# Editing a minibinder against a Eubacteriales acyl-CoA N-acyltransferase

Target acyl-CoA N-acyltransferase (possibly one domain of the protein): MLAHKDYKVDQARPDDAAAMLHFWQGIPGLGIGQGDDEESLQLFMARNPSTCLVIRDAEGLIGTVLAGFDGRRGYIYHLAVHQDYQRKGYGQTLLNRAILELQTLGARKMHLFILRDNPTAAAFYERQGWQNRHDIQVFSWDTGR

Starting 78-residue minibinder: DDLEDELEELFMAFHRLLRQAFRRNLNPLANPYFQLYKNFRKRFDAAVAADDDFDLEDIIDEVRRAIAELEDEIRRNQ

Here is the predicted structure of the unmutated complex.
């Protein structure tokens, strides 16, 4: 017998962008301002309406995930859960739902990026069955805006 | 081959059930079955790479049972 879940996964809306930025500022180890601004988030959600997900309680956001499919690969960004709601399965729920939505869009492989000095995040994804890749490098070009 | 095609069809059905469970907020139920689904897909890839039809038949049987169990759990929570 399974207990009924209290908080529903919903699609993120473009007007959630400001609330998301505020929410992420309160999450230890989550980077903000690395190209994350309200306009950019709204554009991302407009391009990826089914794979950007939130969980809310009566007071506001308790979890987020931004996922996108570029036609070849899926990508997971900003998987975050409010500190008071951690270790209750919400992170796993958001991640699993985002993966299923990406698969529905045709994604066969998904990637995410974790700073090398974040072993807690690395452990979480490894427990969820994600493979840590040691055979590739990431090269970046800064367009200068 | 026919076994690979059958298993892909079963994975599509499993995927649909998992989405249904998550949409209905049956998250504690759905998360263990999603882990099982991922493990089945990994075993499927290994069986295909090994050209092992006995493994494919075993996986098919196990996936069918998991689908039936998940369907029943979803119904019991309606």
């Amino acid at each position: 017998m399974l207990a009924h879940k209290d908080y529903k996964v919903d699609q993120a809306r473009p007007d959630d962008a400001a609330a998301m930025l505020h929410f992420w500022q309160g999450i230890p180890g989550l980077g903000i301002g690395q190209g994350d601004d309200e306009e950019s988030l709204q554009l991302f959600m407009a391009r990826n309406p089914s794979t950007c997900l939130v969980i809310r309680d009566a007071e506001g956001l308790i979890g987020t995930v931004l996922a996108g499919f570029d036609g070849r690969r899926g990508y997971i960004y900003h998987l975050a859960v409010h500190q008071d709601y951690q270790r209750k399965g919400y992170g796993q729920t958001l991640l699993n739902r985002a993966i299923l939505e990406l698969q529905t869009l045709g994604a066969r492989k998904m990637h995410l990026f974790i700073l090398r000095d974040n072993p807690t995040a690395a452990a979480f994804y490894e427990r969820q069955g994600w493979q840590n890749r040691h055979d590739i490098q990431v090269f970046s070009w800064d367009t200068g805006r | 081959d026919d076994l690979e095609d059958e298993l892909e069809e079963l994975f599509m059905a499993f995927h649909r059930l998992l989405r249904q469970a998550f949409r209905r907020n049956l998250n504690p139920l759905a998360n263990p079955y999603f882990q099982l689904y991922k493990n089945f897909r990994k075993r499927f890839d290994a069986a295909v790479a090994a050209d092992d039809d006995f493994d494919l038949e075993d996986i098919i049987d196990e996936v069918r049972r998991a689908i039936a169990e998940l369907e029943d759990e979803i119904r019991r929570n309606q």

The site centered on a target helix bearing Thr93, Asn96, Arg97, Leu100 and Glu101, flanked by the N-terminal loop and Gln128. The binder met it with helices 1 and 2 and their connecting loop. All structures and binding changes here were computational predictions, not observations. Each round started from the best design so far and was compared with it.

## The rim of the site

Round 1 paired N25E with K38A, and predicted affinity decreased. Binder Asn25 had rested against target Lys8, and binder Lys38 had hydrogen-bonded to the target's Gln128 backbone. The variant could not be placed reliably, leaving the cause unclear, and was dropped.

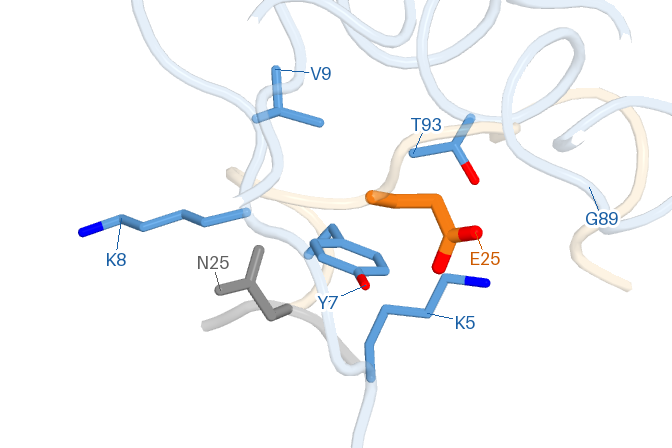
N25E overlaid on the earlier pose near target Lys8, with the old side chain gray, the new one orange and target residues blue. In every panel, a dashed line is a polar contact in that particular model; a bond that most other predictions lack is treated as absent in the text.

Round 2 tried Y37E, which was predicted to be helpful and was kept. Binder Tyr37 had only grazed target Gln103, and the glutamate made no lasting contact. Binder His15 gained a hydrogen bond to target Thr104, so the benefit may have been indirect, although binder Arg23 also came near the like-charged target Arg97.

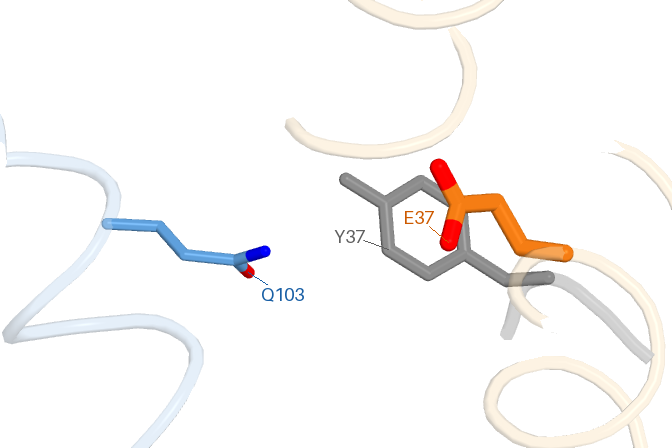
Y37E beside target Gln103.

## Around target Asn96 and Arg97

With F22Y and N27F in round 3, predicted affinity decreased. Binder Phe22 had covered target Thr93, Asn96, Arg97 and Leu100, while binder Asn27 leaned on Thr93. No trustworthy pose emerged to show which larger side chain was at fault, and the pair was discarded.

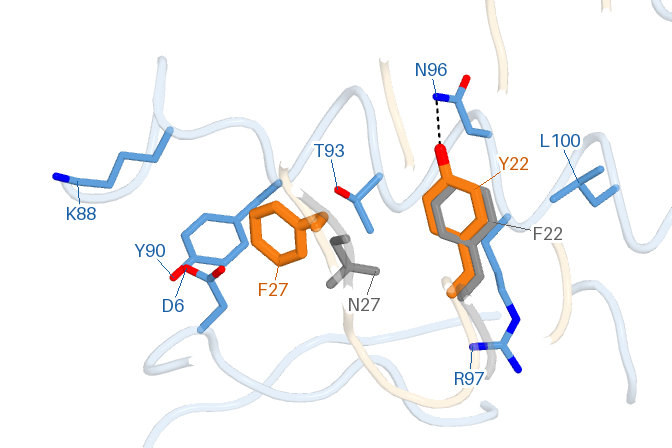
F22Y and N27F near target Thr93, Asn96, Arg97 and Leu100.

Round 4 combined H15N, F22Y and R23D, and predicted affinity increased. Binder Asp23 formed a salt bridge with target Arg97, replacing an arginine that had paired with target Glu101 but sat close to Arg97's positive charge. Binder Tyr22 preserved the ring's packing and added a hydrogen bond to target Asn96, while Asn15 made lighter contact than the histidine had. Charge matching was a plausible explanation, but no edit was isolated. All three were carried forward.

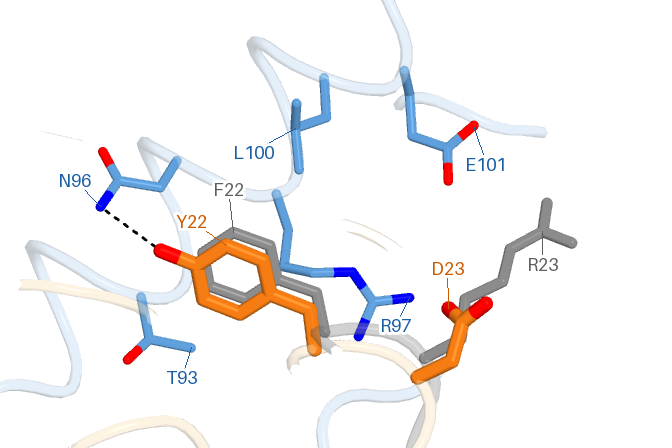
F22Y and R23D with target Asn96, Arg97, Leu100 and Glu101.

Round 5's D61R and N77R, both in helix 3, were predicted to be harmless but no improvement, and were not kept. Position 61 stayed clear of the target, and Arg77 lost the asparagine's hydrogen bond to the target's Ala3 backbone, apparently a dispensable contact.

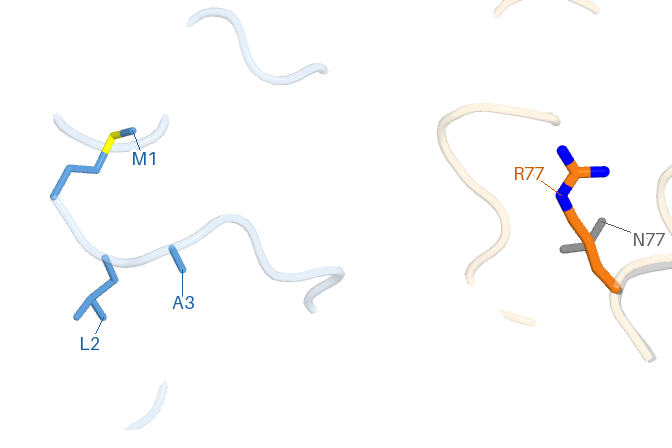
N77R near target Met1, Leu2 and Ala3.

In round 6, Y22F with V63L was predicted to be harmful. Binder Phe22 lost the hydrogen bond to target Asn96 and the contact with Thr93. Position 63 never engaged the target, but could have affected the binder's fold, so the missing hydroxyl was only a suspect. Both edits were dropped.

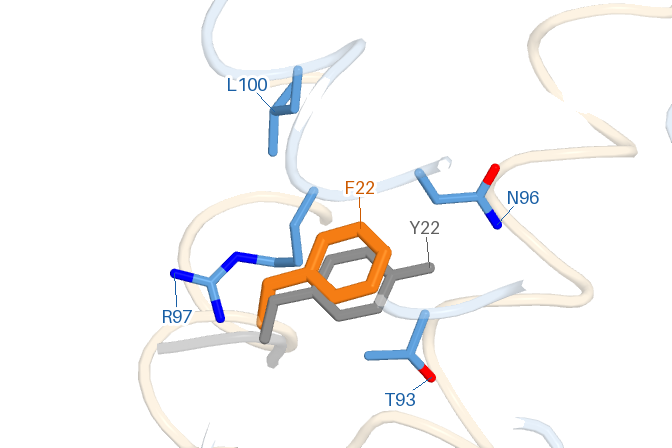
Y22F against target Thr93, Asn96, Arg97 and Leu100.

## Helix 2 and the central patch

Predicted affinity increased with P32Y in round 7, and the edit stayed. Neither residue held a contact with the target, and binder contacts with target Ala3 and Lys5 disappeared, so the interface did not explain the gain. Replacing proline, which lacks a backbone NH, may have suited helix 2.

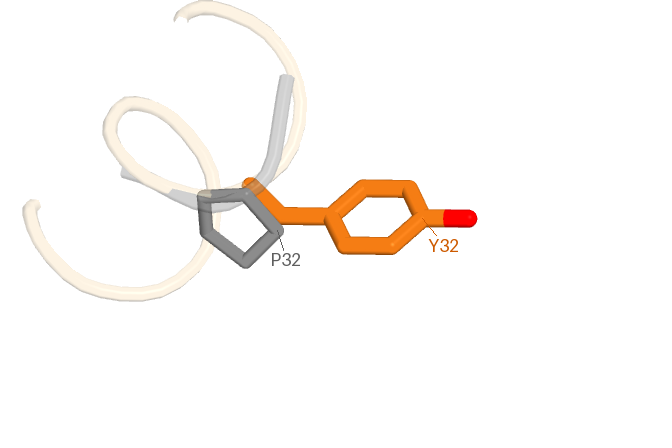
P32Y, with no target residue close enough to draw.

R41Q, in round 8, left predicted affinity essentially unchanged. Neither side chain engaged the target, so this charge seemed unimportant. The binder retained Arg41.

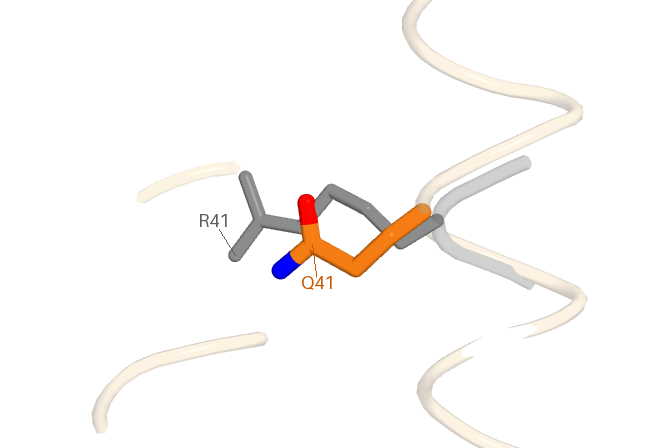
R41Q, with no target residue near enough to show.

Round 9 introduced L18S and Y22H, and predicted affinity decreased sharply. Binder Leu18 and Tyr22 had both covered target Leu100. Smaller, more polar residues probably shielded that hydrophobic surface poorly, though the variant's pose was too uncertain to tell. It was set aside.

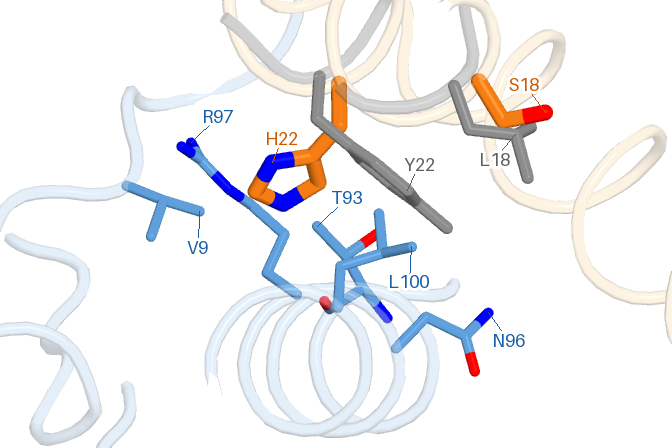
Y22H and L18S overlaid on the earlier pose near target Asn96, Arg97 and Leu100.

Round 10 brought P28K, N31D and F34Q, together predicted to be very harmful. Binder Asp31 preserved the hydrogen bonds to target Thr93 and Asn96, and Lys28 added one to the target's Lys88 backbone. However, binder Gln34 reached only Asn96, giving up the phenylalanine's packing against target Ile99 and Leu100, and binder Tyr22 lost its hold on Thr93 and Asn96. The new polar contacts seemingly could not repay the lost packing. None of the edits was kept.

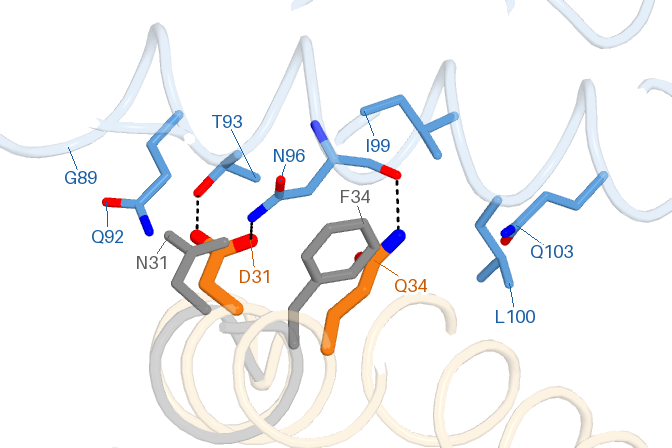
N31D and F34Q with target Thr93, Asn96, Ile99 and Leu100.

## The connecting loop and its flanking helices

Round 11 tested Y22F, N25Y and L26I, and predicted affinity decreased steeply. Binder position 22 again lost its hydrogen bond to target Asn96. Tyr25 lay against target Tyr7 and Lys8 instead of bonding to the Asp6 backbone, and Ile26 touched target Ala3. Trading hydrogen bonds for bulk may have hurt, but the edits could not be separated, and all were dropped.

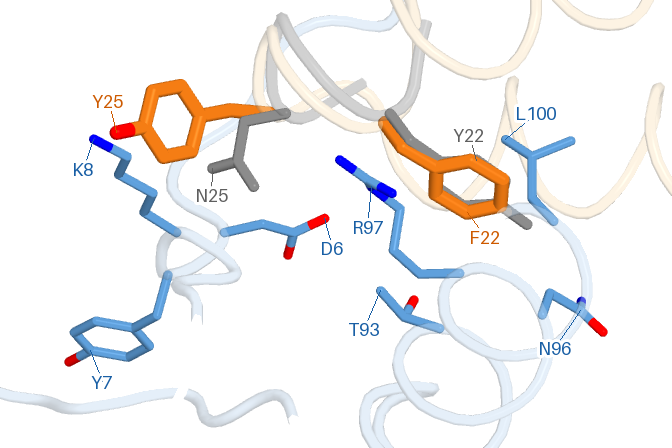
Y22F and N25Y near target Asp6, Tyr7, Lys8 and Asn96.

R19F and N25G, in round 12, were predicted to be helpful. Binder Arg19 had made a salt bridge with target Glu101 and a hydrogen bond to Thr104. Phe19 instead lay across target Arg97, Leu100 and Glu101, whose side-chain carbons can support a ring. Gly25 only brushed the target, but binder Asn27 gained a hydrogen bond to the target's Tyr7 backbone. Broader packing, a more pliable loop or both could have contributed, and the pair was carried forward.

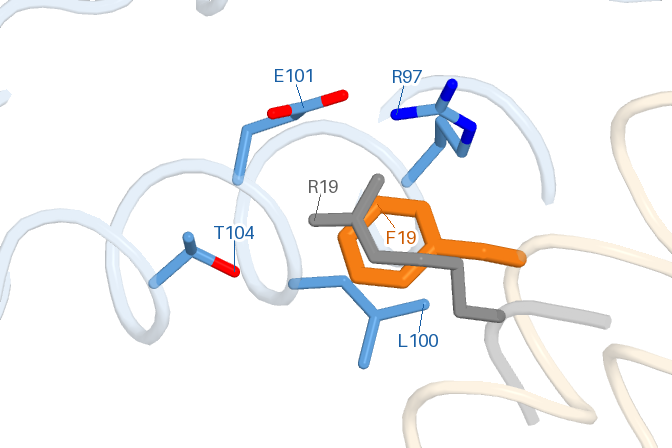
R19F with target Arg97, Leu100, Glu101 and Thr104.

Round 13 tried L26I alone, and predicted affinity decreased. Binder Leu26's faint contact with target Ala3 vanished, a small change to explain the result. Isoleucine branches next to the backbone and may have constrained the loop. Leucine stayed.

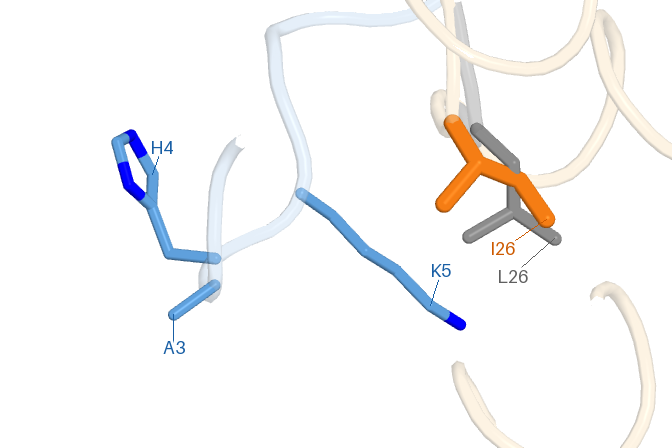
L26I near target Ala3, His4 and Lys5.

Round 14's F19Y and K38R were predicted to be harmless, with no net gain. Binder Tyr19 kept the ring's packing and added hydrogen bonds to target Glu101 and Thr104, while Arg38 bonded to the target's Gly129 backbone. Binder Tyr22 lost its bond to target Asn96. Exposed hydrogen bonds compete with water, which may explain the lack of benefit. Neither edit was adopted.

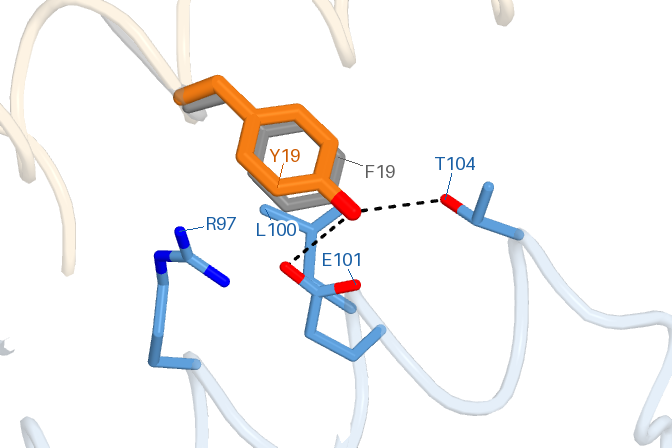
F19Y with target Arg97, Leu100, Glu101 and Thr104.

## Along the target's main helix

For N15E with N31L in round 15, predicted affinity decreased greatly. Binder Asn15 had hydrogen-bonded to target Gln103, and binder Asn31 to target Thr93 and Asn96. The variant had no dependable pose and was discarded.

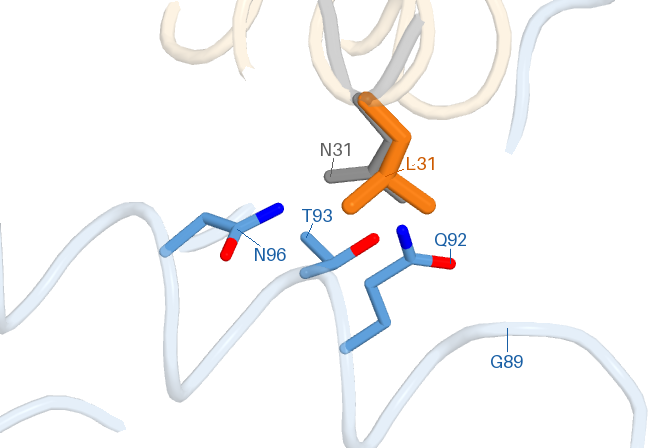
N31L overlaid on the earlier pose near target Gln92, Thr93 and Asn96.

Round 16 tested N31L by itself, and it was predicted to be very harmful. Leucine still touched target Gln92 but could not hydrogen-bond to Thr93 or Asn96, and binder Tyr22 also lost its bond to Asn96. This suggested that Asn31 anchored a polar network, and that N31L alone could account for the previous round's loss. Asn31 remained.

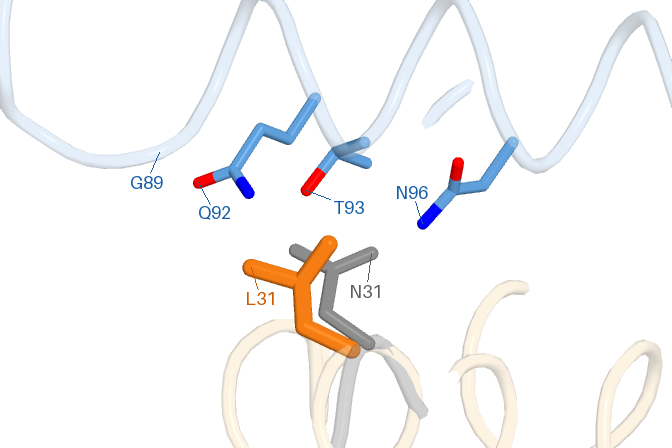
N31L with target Gln92, Thr93 and Asn96.

## The target's N-terminal loop

Round 17 made P28E and D51G, and predicted affinity increased. Binder Pro28 had just skimmed target Asp6, whereas Glu28 nestled against target Leu2 and His4 and hydrogen-bonded to the histidine. Position 51 stayed away from the target. The new contacts made Glu28 the likelier contributor, though it was not tested alone. Both edits were kept.

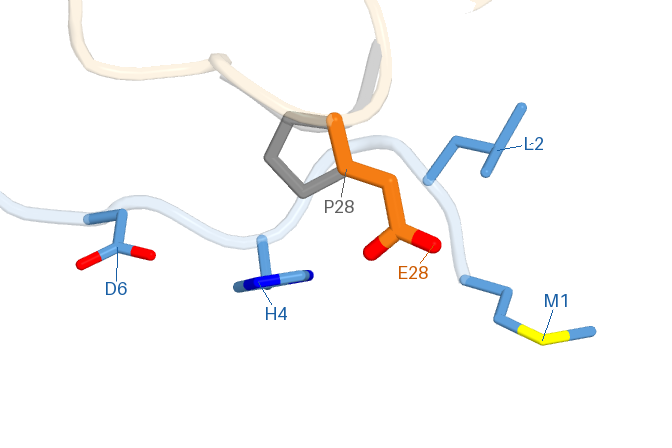
P28E near target Leu2, His4 and Asp6.

G25S with R41Q, in round 18, was predicted to be harmful. Binder Gly25 had made a backbone-to-backbone hydrogen bond with target Asp6, which Ser25 merely rested against. Binder Leu26 lost contact with target Ala3, and Glu28 and Leu29 lost interactions with target Leu2. Gln41 only grazed target Gln103, and R41Q had been neutral earlier, so suspicion fell on the serine. The pair was dropped.

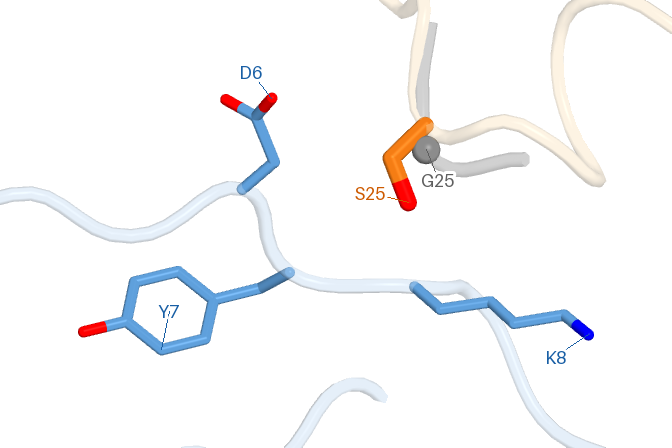
G25S beside target Asp6, Tyr7 and Lys8.

Round 19 combined G25S, N39A and R65Q, and predicted affinity decreased. Positions 39 and 65 made no lasting target contact. Binder Ser25 kept the backbone bond to target Asp6 and added another, yet binder Leu26 pulled away from target Ala3 and Lys5, and Glu28 from Leu2. The recurring losses suggested that glycine allowed a better loop shape. These edits were dropped too.

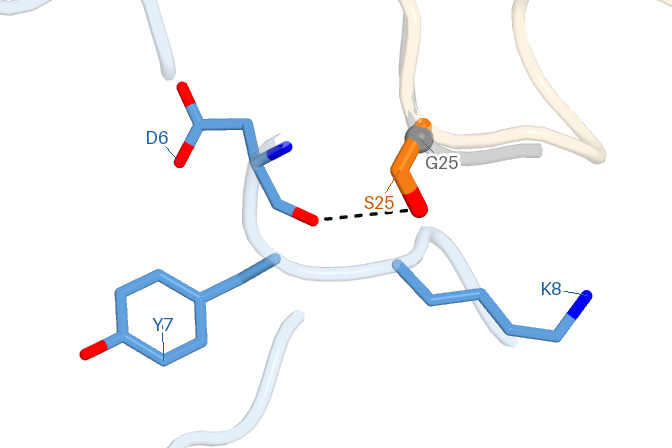
G25S with target Asp6, Tyr7 and Lys8.

## What this target wants

The best design came from round 17 and carried H15N, R19F, F22Y, R23D, N25G, P28E, P32Y, Y37E and D51G. Its predicted affinity was far above the starting design's, and its interface was modelled with confidence.

Final minibinder: DDLEDELEELFMAFNRLLFQAYDRGLNELANYYFQLEKNFRKRFDAAVAAGDDFDLEDIIDEVRRAIAELEDEIRRNQ

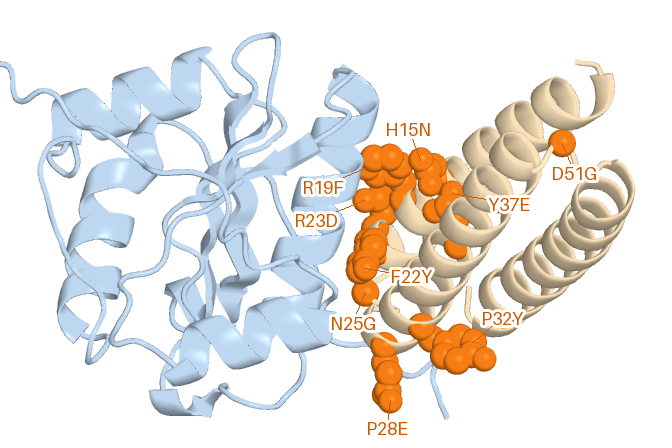
The whole final complex, with the target pale blue, the binder pale orange and side chains that differ from the start as orange spheres.

The predictions favored hydrophobic cover over target Leu100, supplied by binder Leu18, a phenylalanine or tyrosine at 19, Tyr22 and Phe34. Beside that patch, they favored an acidic residue at binder position 23 facing target Arg97, and Asn31 hydrogen-bonding to target Thr93 and Asn96. Along the target's N-terminal loop, the preferred binder residues were a flexible Gly25, Leu26, Asn27 bonding to the Tyr7 backbone, and Glu28 reaching His4. Tyr32, which touched target Leu2 in the final model, and Glu37 each helped in single edits, perhaps indirectly.

The predictions argued against leucine at binder position 31 and isoleucine at 26. Less certainly, since those edits came in groups, they disfavored small or polar replacements at 18, 22 and 34, removing Tyr22's hydroxyl, and replacing Gly25. Extra hydrogen bonds at the rim brought no predicted benefit when they displaced existing contacts.